Engineer: The target is a DUF4440 domain-containing protein from Bacteroidota.

Target sequence: METNFNAEEQRVYSTIETMVNAFQKKDISGVLATYEENAIVMFEPQKPISGKENLRIAFKQFSEMNPTFTFSRHEIYISGDIATHIAPWTMTGNMPDGALIEQCGLSVAVLRKQADGNWLMIQDNPSGQFSMGI

Starting minibinder: MTLAELIRRERRNGANAIVVFGDGTVFVFFPDGKAYEYVPASDDDDDDWEAYELTAEDLGIDEDEKPNYYANAINLYAAARRVYERWRR

Co-folded model of the target and the binder:
């Protein structure tokens, strides 16, 4: 799928890639730059967080487990200036005491095309799988 | 079975999160709220595991808050760590 993206889909994907790369490098400002000012992120199901300062605190905290993400596929659907990105992911990381963490989920993100032609996230739910109740 | 094989099995069975401590103890969490502790049977043989199903009470979390805990790796780790430390010498 991602290897066959058209030009616009590639621009949407590039925002996701930039966010993930920034996050893995602990570049929190780089992460925040991929979101609109009023974007919401659902770090926990049904509990959206908004505001760049709130997002900075949360992303900083999660970055301390040294996460590395792998995505099995990327789906991108574009309608006008709105896009949806859906991607199953796995993450590995470690805690200060050396414990290893592995987690997985289904990322569901909504992006909006900006005046400069770039895409930014407006809604980001990394735990979409919990909506299935399974 | 090895630690790596255990982890692969639990991922194949749909585990949402897995926490591995340095002595080989493994905590496994599922989206439906089930959680298990796997303790290496003993000694230098890591092929045997003792399995314990964990309740919300064991983890120190409210039953209604499980999805939030299971989605948040930091909370999951904290819960696993509390159980891990409670029974270790």
């Amino acid at each position: 799928m991602e290897t066959n993206f058209n030009a616009e889909e590639q621009r949407v994907y590039s925002t996701i890639e930039t966010m993930v790369n920034a996050f893995q490098k602990k570049d929190i400002s780089g992460v925040l730059a991929t979101y609109e000012e009023n974007a919401i992120v659902m770090f926990e199901p049904q509990k959206p967080i908004s505001g760049k300062e709130n997002l900075r605190i949360a992303f900083k905290q999660f970055s301390e487990m040294n996460p590395t993400f792998t995505f099995s596929r990327h789906e991108i659907y574009i309608s006008g200036d709105i896009a949806t990105h859906i991607a199953p992911w796995t993450m590995t990381g470690n805690m200060p005491d050396g414990a290893l963490i592995e987690q997985c989920g289904l990322s569901v993100a909504v992006l909006r095309k900006q005046a400069d032609g770039n895409w930014l996230m407006i809604q980001d739910n990394p735990s979409g799988q919990f909506s299935m109740g399974i | 079975m090895t630690l790596a094989e255990l982890i692969r099995r639990e991922r194949r069975n749909g585990a949402n999160a897995i926490v591995v401590f340095g002595d080989g103890t493994v905590f496994v969490f599922f989206p439906d709220g089930k959680a298990y502790e796997y303790v290496p049977a003993s000694d230098d043989d890591d092929d045997d595991w003792e399995a314990y199903e964990l309740t919300a009470e064991d983890l120190g979390i409210d039953e209604d808050e499980k999805p939030n805990y299971y989605a948040n790796a930091i909370n999951l780790y904290a819960a696993a760590r509390r159980v891990y430390e409670r029974w270790r010498r």

Analyst: Every structure and binding outcome here is a prediction, with nothing measured.

Engineer: The first mutant has Asn16Leu, Ala17Pro and Phe21Glu in the binder's first strand, plus Pro67Ala in helix 2. The old residues respectively hydrogen-bond to the target's Cys104 and Gln129, touch Gln103, touch Ala99 and graze Phe130. What happens?

Analyst: It ranks far lower than the start. The binder docks differently, losing its backbone bond to Cys104 and placing Glu21 near the target's Glu102. Proline lacks a backbone NH and may disrupt the strand pairing.

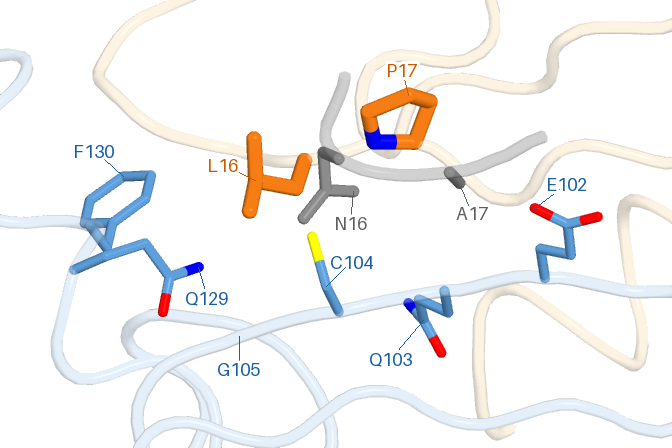
Asn16Leu and Ala17Pro near the target's Gln103 and Cys104, with old side chains gray, new ones orange and target residues blue. Dashes in these pictures mark polar contacts in a single prediction; the text follows the consensus of the predictions, so the two can differ.

Engineer: What about Arg11Glu in helix 1, Phe21Tyr, and Ala73Lys and Ile74Leu in helix 3? Arg11 pairs with the target's Glu102, Phe21 touches Ala99, Ala73 meets Met65, and Ile74 meets Gln61 and Phe62.

Analyst: The modelled interface deteriorates sharply. Tyr21 and Lys73 gain hydrogen bonds, but Glu11 probably repels Glu102, and the binder's Glu65 loses its salt bridge to the target's Lys47.

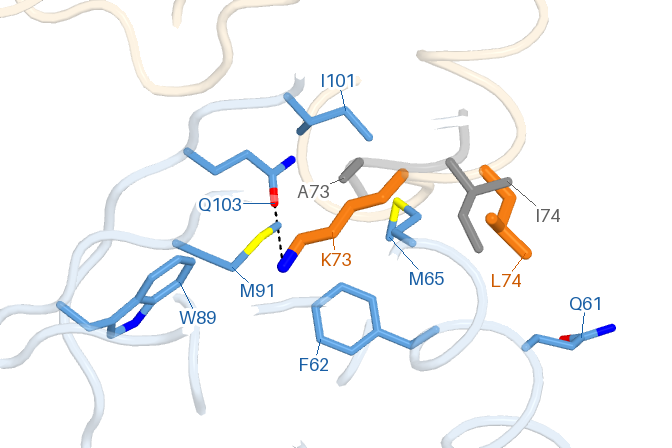
Ala73Lys and Ile74Leu beside the target's Gln61, Phe62 and Met65.

Engineer: And Arg8Glu, Asn16Leu, Ala73Pro and Arg81Lys? Arg8 has no steady contact, Asn16 bonds to the target's Cys104 and Gln129, Ala73 touches Met65, and Arg81, in helix 3, pairs with Asp97.

Analyst: This is expected to enhance affinity and becomes the best design so far. Leu16 keeps the backbone bond and lies against Cys104, Gln129 and Phe130, while Lys81 keeps the salt bridge. Pro73 reaches the target's Phe62, Met65, Met91 and Gln103, plausibly filling a largely hydrophobic patch.

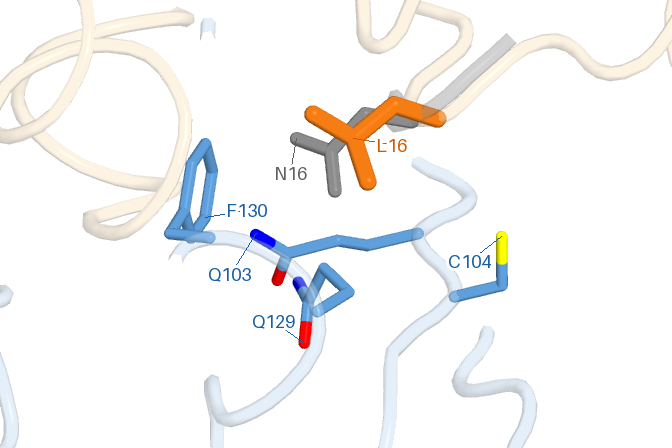
Asn16Leu with the target's Cys104, Gln129 and Phe130.

Engineer: Onto that go Pro67Arg, Asn68Pro and Leu76Asn. In helix 2, Pro67 touches the target's Phe130 and Ile134, and Asn68 touches Glu44 and Lys47. Leu76, in helix 3, lacks steady contact.

Analyst: The mutant outperforms in silico, so these changes carry forward too. Arg67 hydrogen-bonds to Phe130's backbone, Pro68 nestles against the target's Pro45 and Phe130, and Asn76 bonds to Gln103. The new hydrogen bonds may help, though no change is isolated.

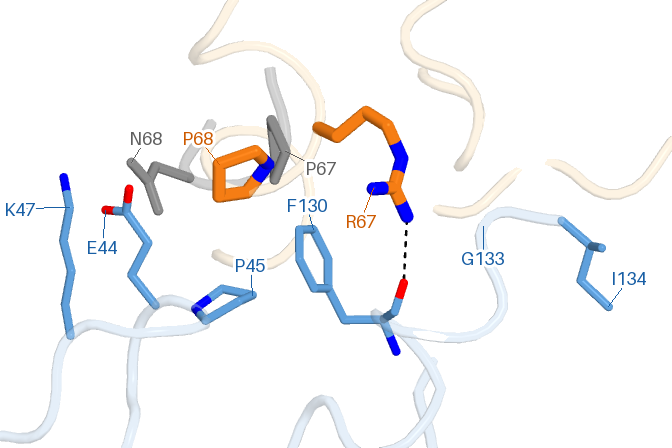
Pro67Arg and Asn68Pro near the target's Pro45 and Phe130.

Engineer: How do Leu16Phe, Ala17Tyr, Ile18Tyr and Val20Leu fare? Ala17 barely reaches the target, while the others pair by backbone with its Cys104, Glu102 and Leu100.

Analyst: They are predicted to diminish binding greatly. The pairing survives, but the binder's Arg67 and Pro68 lose packing against the target's Phe130. A bulkier strand may displace helix 2.

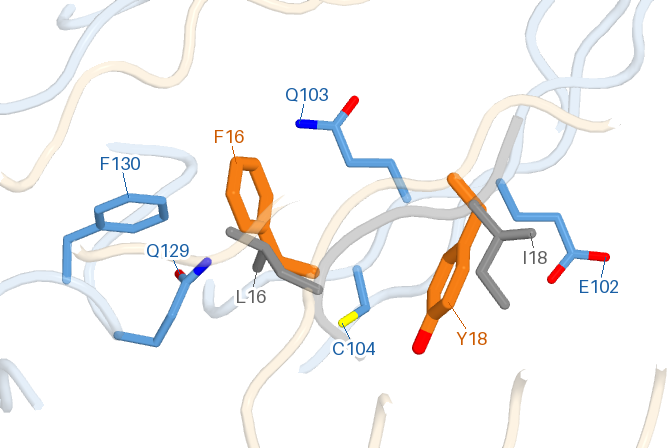
Leu16Phe and Ile18Tyr along the target's Glu102 to Cys104.

Engineer: Take Asp23Thr in a loop, Gly24Lys in strand 2 and Ala78Arg in helix 3. None of the old residues steadily touches the target.

Analyst: The ranking is essentially unchanged, and the changes are not kept. Only Arg78 brushes the target, at Gln61, so these positions seem peripheral.

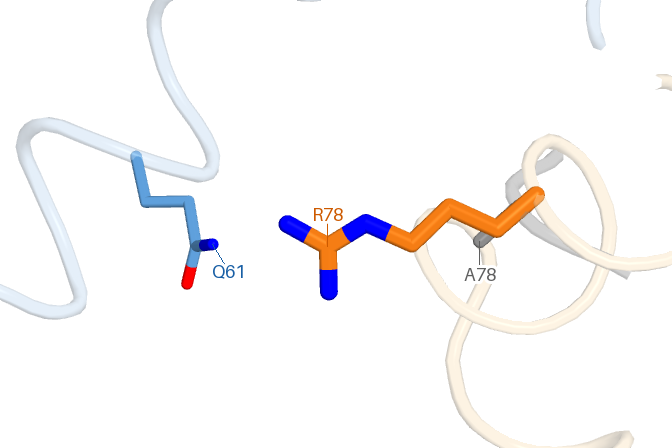
Ala78Arg near the target's Gln61.

Engineer: What of Gly22Pro and Pro31Met in loops, with Glu53Arg in strand 4? Only Pro31 has a steady partner, the target's Ile134.

Analyst: It performs about the same in silico and is set aside. Pro22 meets the target's Gly98 and Met31 meets Gln129 and Phe130, but the binder's Pro68 loses Phe130, perhaps an even trade.

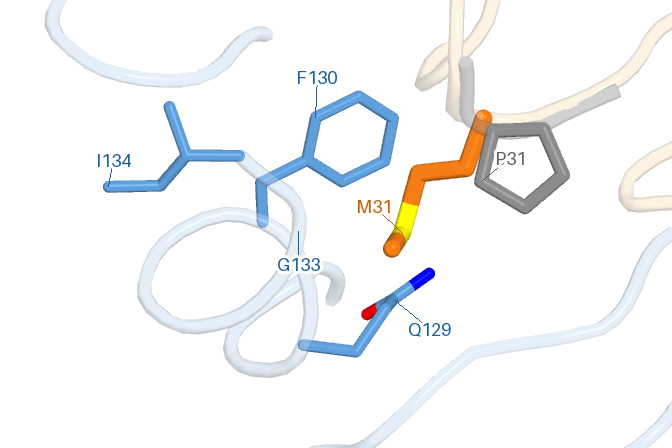
Pro31Met near the target's Gln129, Phe130 and Ile134.

Engineer: Consider Val20Tyr, Arg67Ile and Tyr77Ser. Val20 pairs with the target's Leu100, and Arg67 bonds to Phe130. Tyr77, in helix 3, covers Met95, Ala99 and Ile101 and hydrogen-bonds to Asp97.

Analyst: This mutant ranks far below the best design so far. Tyr20 adds packing, but the hydrogen bonds from positions 67 and 77 vanish. Ser77 touches only Met95 and Ile101, and is probably too small to replace the ring.

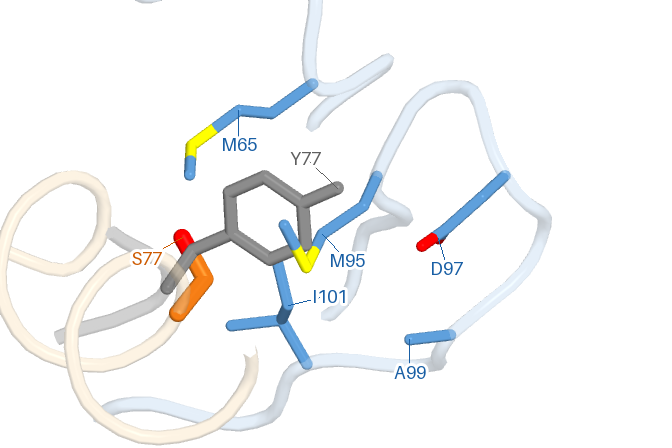
Tyr77Ser facing the target's Met95, Asp97 and Ile101.

Engineer: How about Ile7Val, Pro31Ala, Pro68Ser and Tyr70Phe? Ile7 grazes the target's Glu102, Pro31 touches Ile134, Pro68 meets Pro45 and Phe130, and Tyr70's backbone bonds to Gln103.

Analyst: Predicted affinity holds roughly steady, and nothing is adopted. All those contacts persist, suggesting that neither proline ring nor the tyrosine hydroxyl is essential.

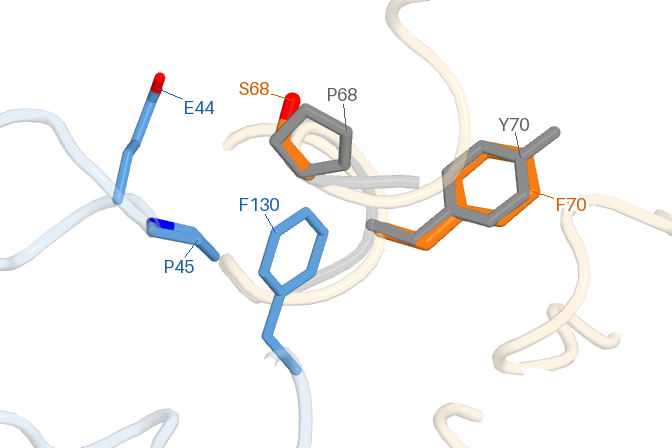
Pro68Ser and Tyr70Phe near the target's Pro45 and Phe130.

Engineer: And Arg67Glu, Asn72His and Tyr77Arg? Arg67 and Tyr77 bond to the target's Phe130 and Asp97, while Asn72, in a loop, skims Phe43 and Gln103.

Analyst: It underperforms badly in silico. No reliable docking emerges, so there are no new contacts to interpret. Altering both hydrogen-bonding side chains together may be too much.

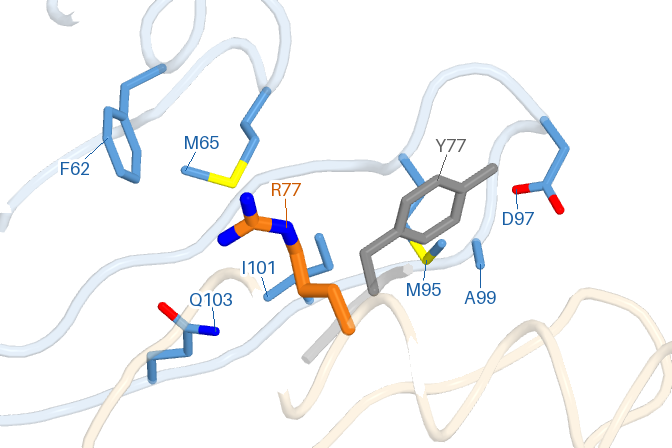
Tyr77Arg with the target's Met95, Asp97 and Ile101.

Engineer: Now Arg11Met, Glu65Tyr and Arg67Leu. Arg11 and Glu65, the latter in helix 2, form salt bridges with the target's Glu102 and Lys47. Arg67 holds Phe130.

Analyst: These are expected to reduce affinity. Tyr65 hydrogen-bonds to the target's Glu44 and Pro45, but that apparently cannot offset the lost salt bridges and Leu67's faint hold on Phe130.

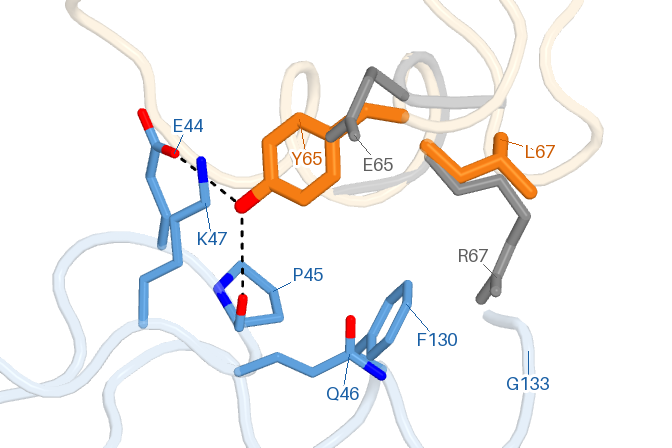
Glu65Tyr and Arg67Leu near the target's Glu44, Lys47 and Phe130.

Engineer: What do Leu16Ser, Val20Asp, Pro68Ala and Asn75Trp do? Leu16 and Val20 pair with the target's Cys104 and Leu100, Pro68 touches Pro45 and Phe130, and Asn75, in helix 3, hydrogen-bonds to Glu44.

Analyst: The modelled interface deteriorates. The strand stays paired, but Ser16 loses packing on Cys104, Ala68 loses Phe130, and Trp75 merely leans on Glu44. That carboxylate probably prefers asparagine's hydrogen bond.

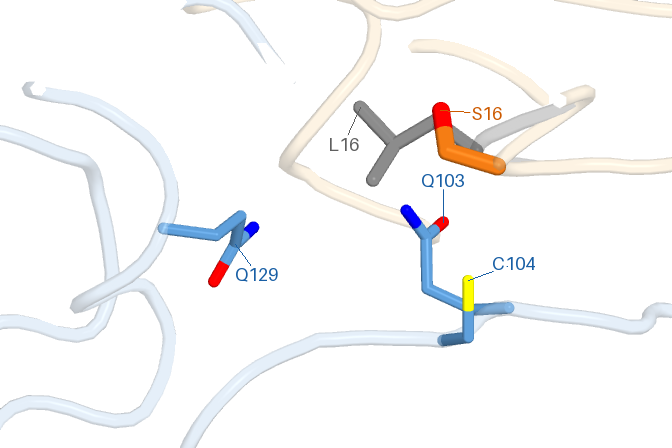
Leu16Ser beside the target's Gln103 and Cys104.

Engineer: Then Leu16Lys, Pro31Met, Arg67Lys and Ile74Thr? The old residues rest, in order, on the target's Cys104, Ile134, Phe130, and the helix bearing Gln61, Phe62 and Met65.

Analyst: The mutant ranks lower. Met31 keeps Ile134, but Lys16 loses its packing and Thr74 only grazes the helix. Lys67 makes no bond to Phe130's backbone, so positive charge alone seems insufficient there.

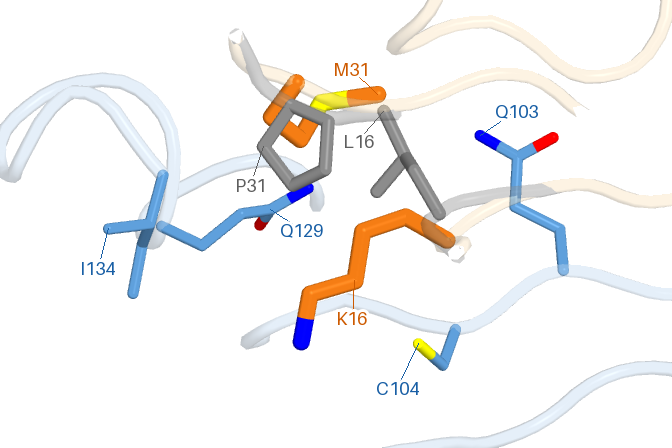
Leu16Lys and Pro31Met near the target's Cys104 and Ile134.

Engineer: What about Ile7Arg, Leu16Phe, Glu65Asp and Pro73Asp? Ile7 grazes the target's Glu102, Leu16 touches Cys104, Glu65 pairs with Lys47, and Pro73 sits against Phe62, Met65, Met91 and Gln103.

Analyst: Predicted binding diminishes steeply. Arg7 takes over the Glu102 salt bridge from the binder's Arg11, and Asp65 loses Lys47. Asp73 gives up Phe62 and Met91, and its charge probably suits that hydrophobic patch poorly.

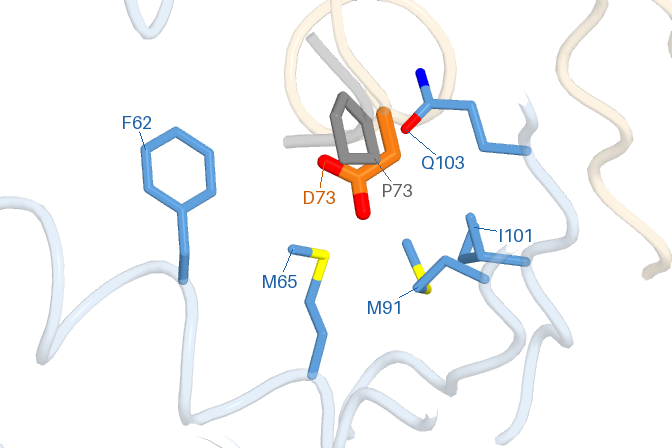
Pro73Asp facing the target's Phe62, Met65 and Met91.

Engineer: Take Ala17Ile, Val20Pro and Tyr77Val. Ala17 skims the target's Glu102 and Gln103, Val20 pairs with Leu100, and Tyr77 bonds to Asp97.

Analyst: It ranks much lower. The strand slips register, with the binder's Leu16 now pairing with Glu102 and Ile18 with Leu100, likely because Pro20 cannot donate a backbone hydrogen bond. Val77 also loses Asp97.

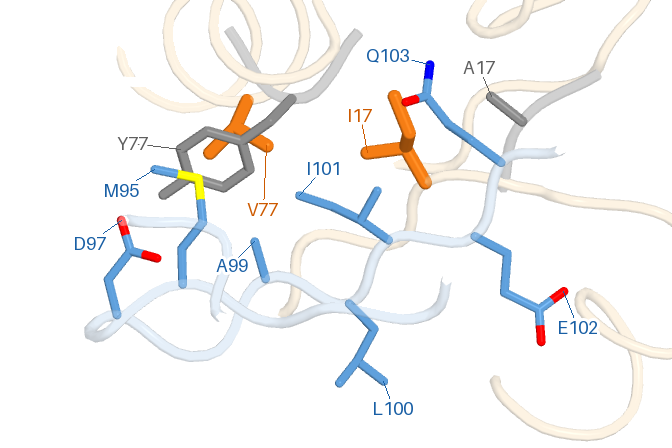
Ala17Ile and Tyr77Val near the target's Met95, Leu100 and Ile101.

Engineer: How do Leu16His, Ile18Val, Asn76Phe and Lys81Glu fare? The old residues bond to the target's Cys104, Glu102, Gln103 and Asp97, respectively.

Analyst: They underperform in silico. The strand pairing holds, but Phe76 trades its hydrogen bond for packing, and Glu81 turns a salt bridge into probable repulsion.

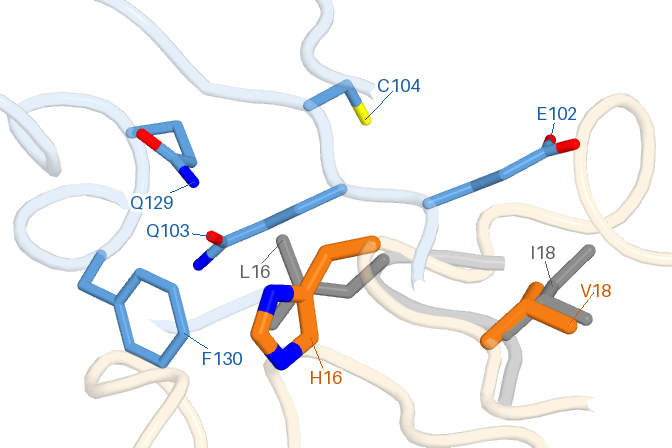
Leu16His and Ile18Val along the target's Glu102 to Cys104.

Engineer: And Pro73Ser, Tyr77Leu and Lys81Glu, all in helix 3? Pro73 contacts the patch around the target's Phe62, while Tyr77 and Lys81 engage Asp97.

Analyst: A large reduction in affinity is expected. Ser73 loses Phe62 and Met91. Leu77 keeps hydrophobic contacts but cannot bond to Asp97, which now faces Glu81's like charge. Both ends of the helix probably loosen.

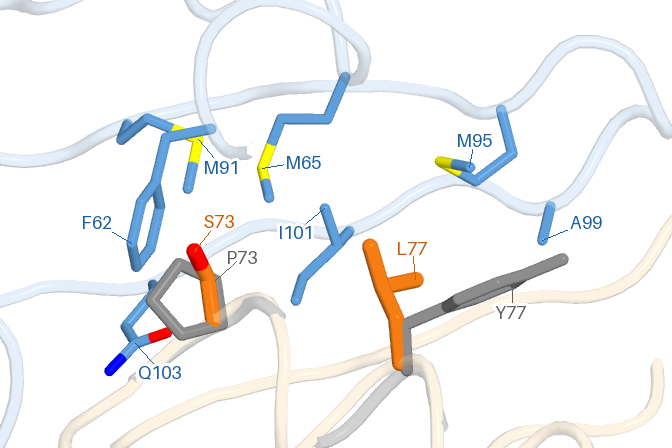
Pro73Ser and Tyr77Leu near the target's Phe62, Met91 and Met95.

Engineer: What of Ala56Pro, Pro73Ala and Lys81Arg? Ala56 is in a loop without steady contact, Pro73 touches the target's Phe62, Met65, Met91 and Gln103, and Lys81 pairs with Asp97.

Analyst: This ranks lower. Pro56 makes no steady contact and Arg81 keeps the salt bridge, while Ala73 loses Phe62 and Met91. That lost packing is the likeliest cause.

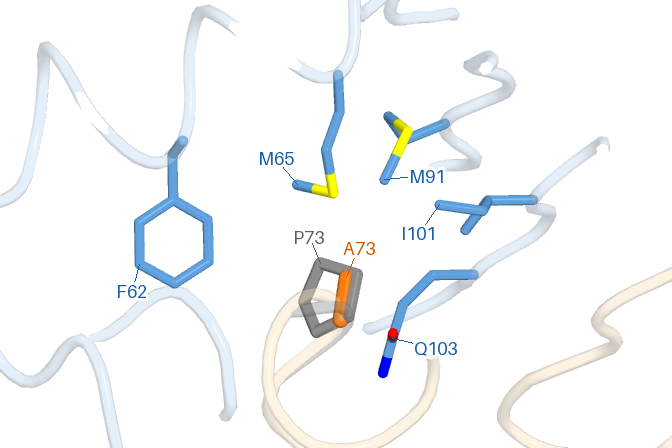
Pro73Ala facing the target's Phe62, Met65 and Met91.

Engineer: Consider Ala15Ile, Glu65Asp and Arg67Met. Ala15, in a loop, grazes the target's Cys104, Glu65 pairs with Lys47, and Arg67 bonds to Phe130.

Analyst: The changes are predicted to diminish binding. Ile15 and Met67 make only glancing contacts, and Asp65 again misses Lys47, probably because it is too short.

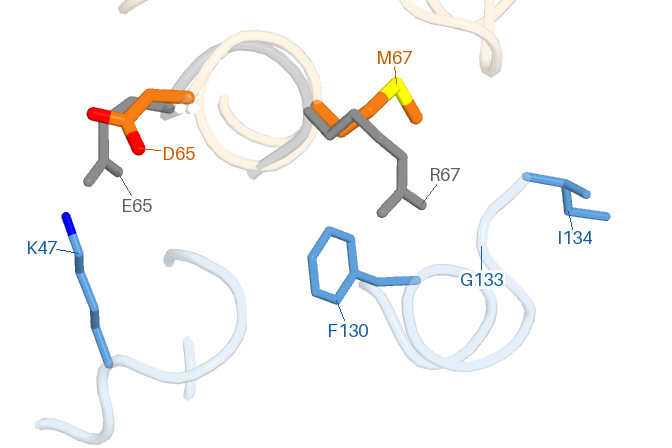
Glu65Asp and Arg67Met near the target's Lys47 and Phe130.

Engineer: Which design is best overall?

Analyst: The one combining Arg8Glu, Asn16Leu, Pro67Arg, Asn68Pro, Ala73Pro, Leu76Asn and Arg81Lys. It ranks higher than the start, with a confidently predicted interface.

Final sequence: MTLAELIERERRNGALAIVVFGDGTVFVFFPDGKAYEYVPASDDDDDDWEAYELTAEDLGIDEDEKRPYYANPINNYAAAKRVYERWRR

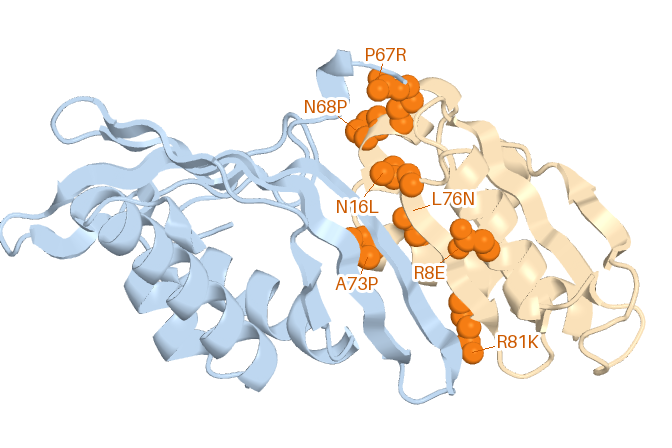
The final complex, with the target pale blue, the binder pale orange and changed side chains as orange spheres.

Engineer: What does this target want from a binder?

Analyst: The predictions favor a strand whose positions 16, 18 and 20 pair with the target's Cys104, Glu102 and Leu100, with leucine at 16. In helix 3 they favor Pro73 and Ile74 against the target's Phe62 and Met65, and Tyr77 covering Met95 and Ile101 while bonding to Asp97.

Around that core, they favor positive residues at binder positions 11 and 81 for Glu102 and Asp97, glutamate at 65 for Lys47, arginine at 67 for Phe130's backbone, and asparagines at 75 and 76 for Glu44 and Gln103.

Since changes come in groups, individual roles remain inferences. Still, the predictions argue against proline or several bulkier residues in the pairing strand, acids facing Glu102 or Asp97, and giving up the side chains at 67, 73 or 77.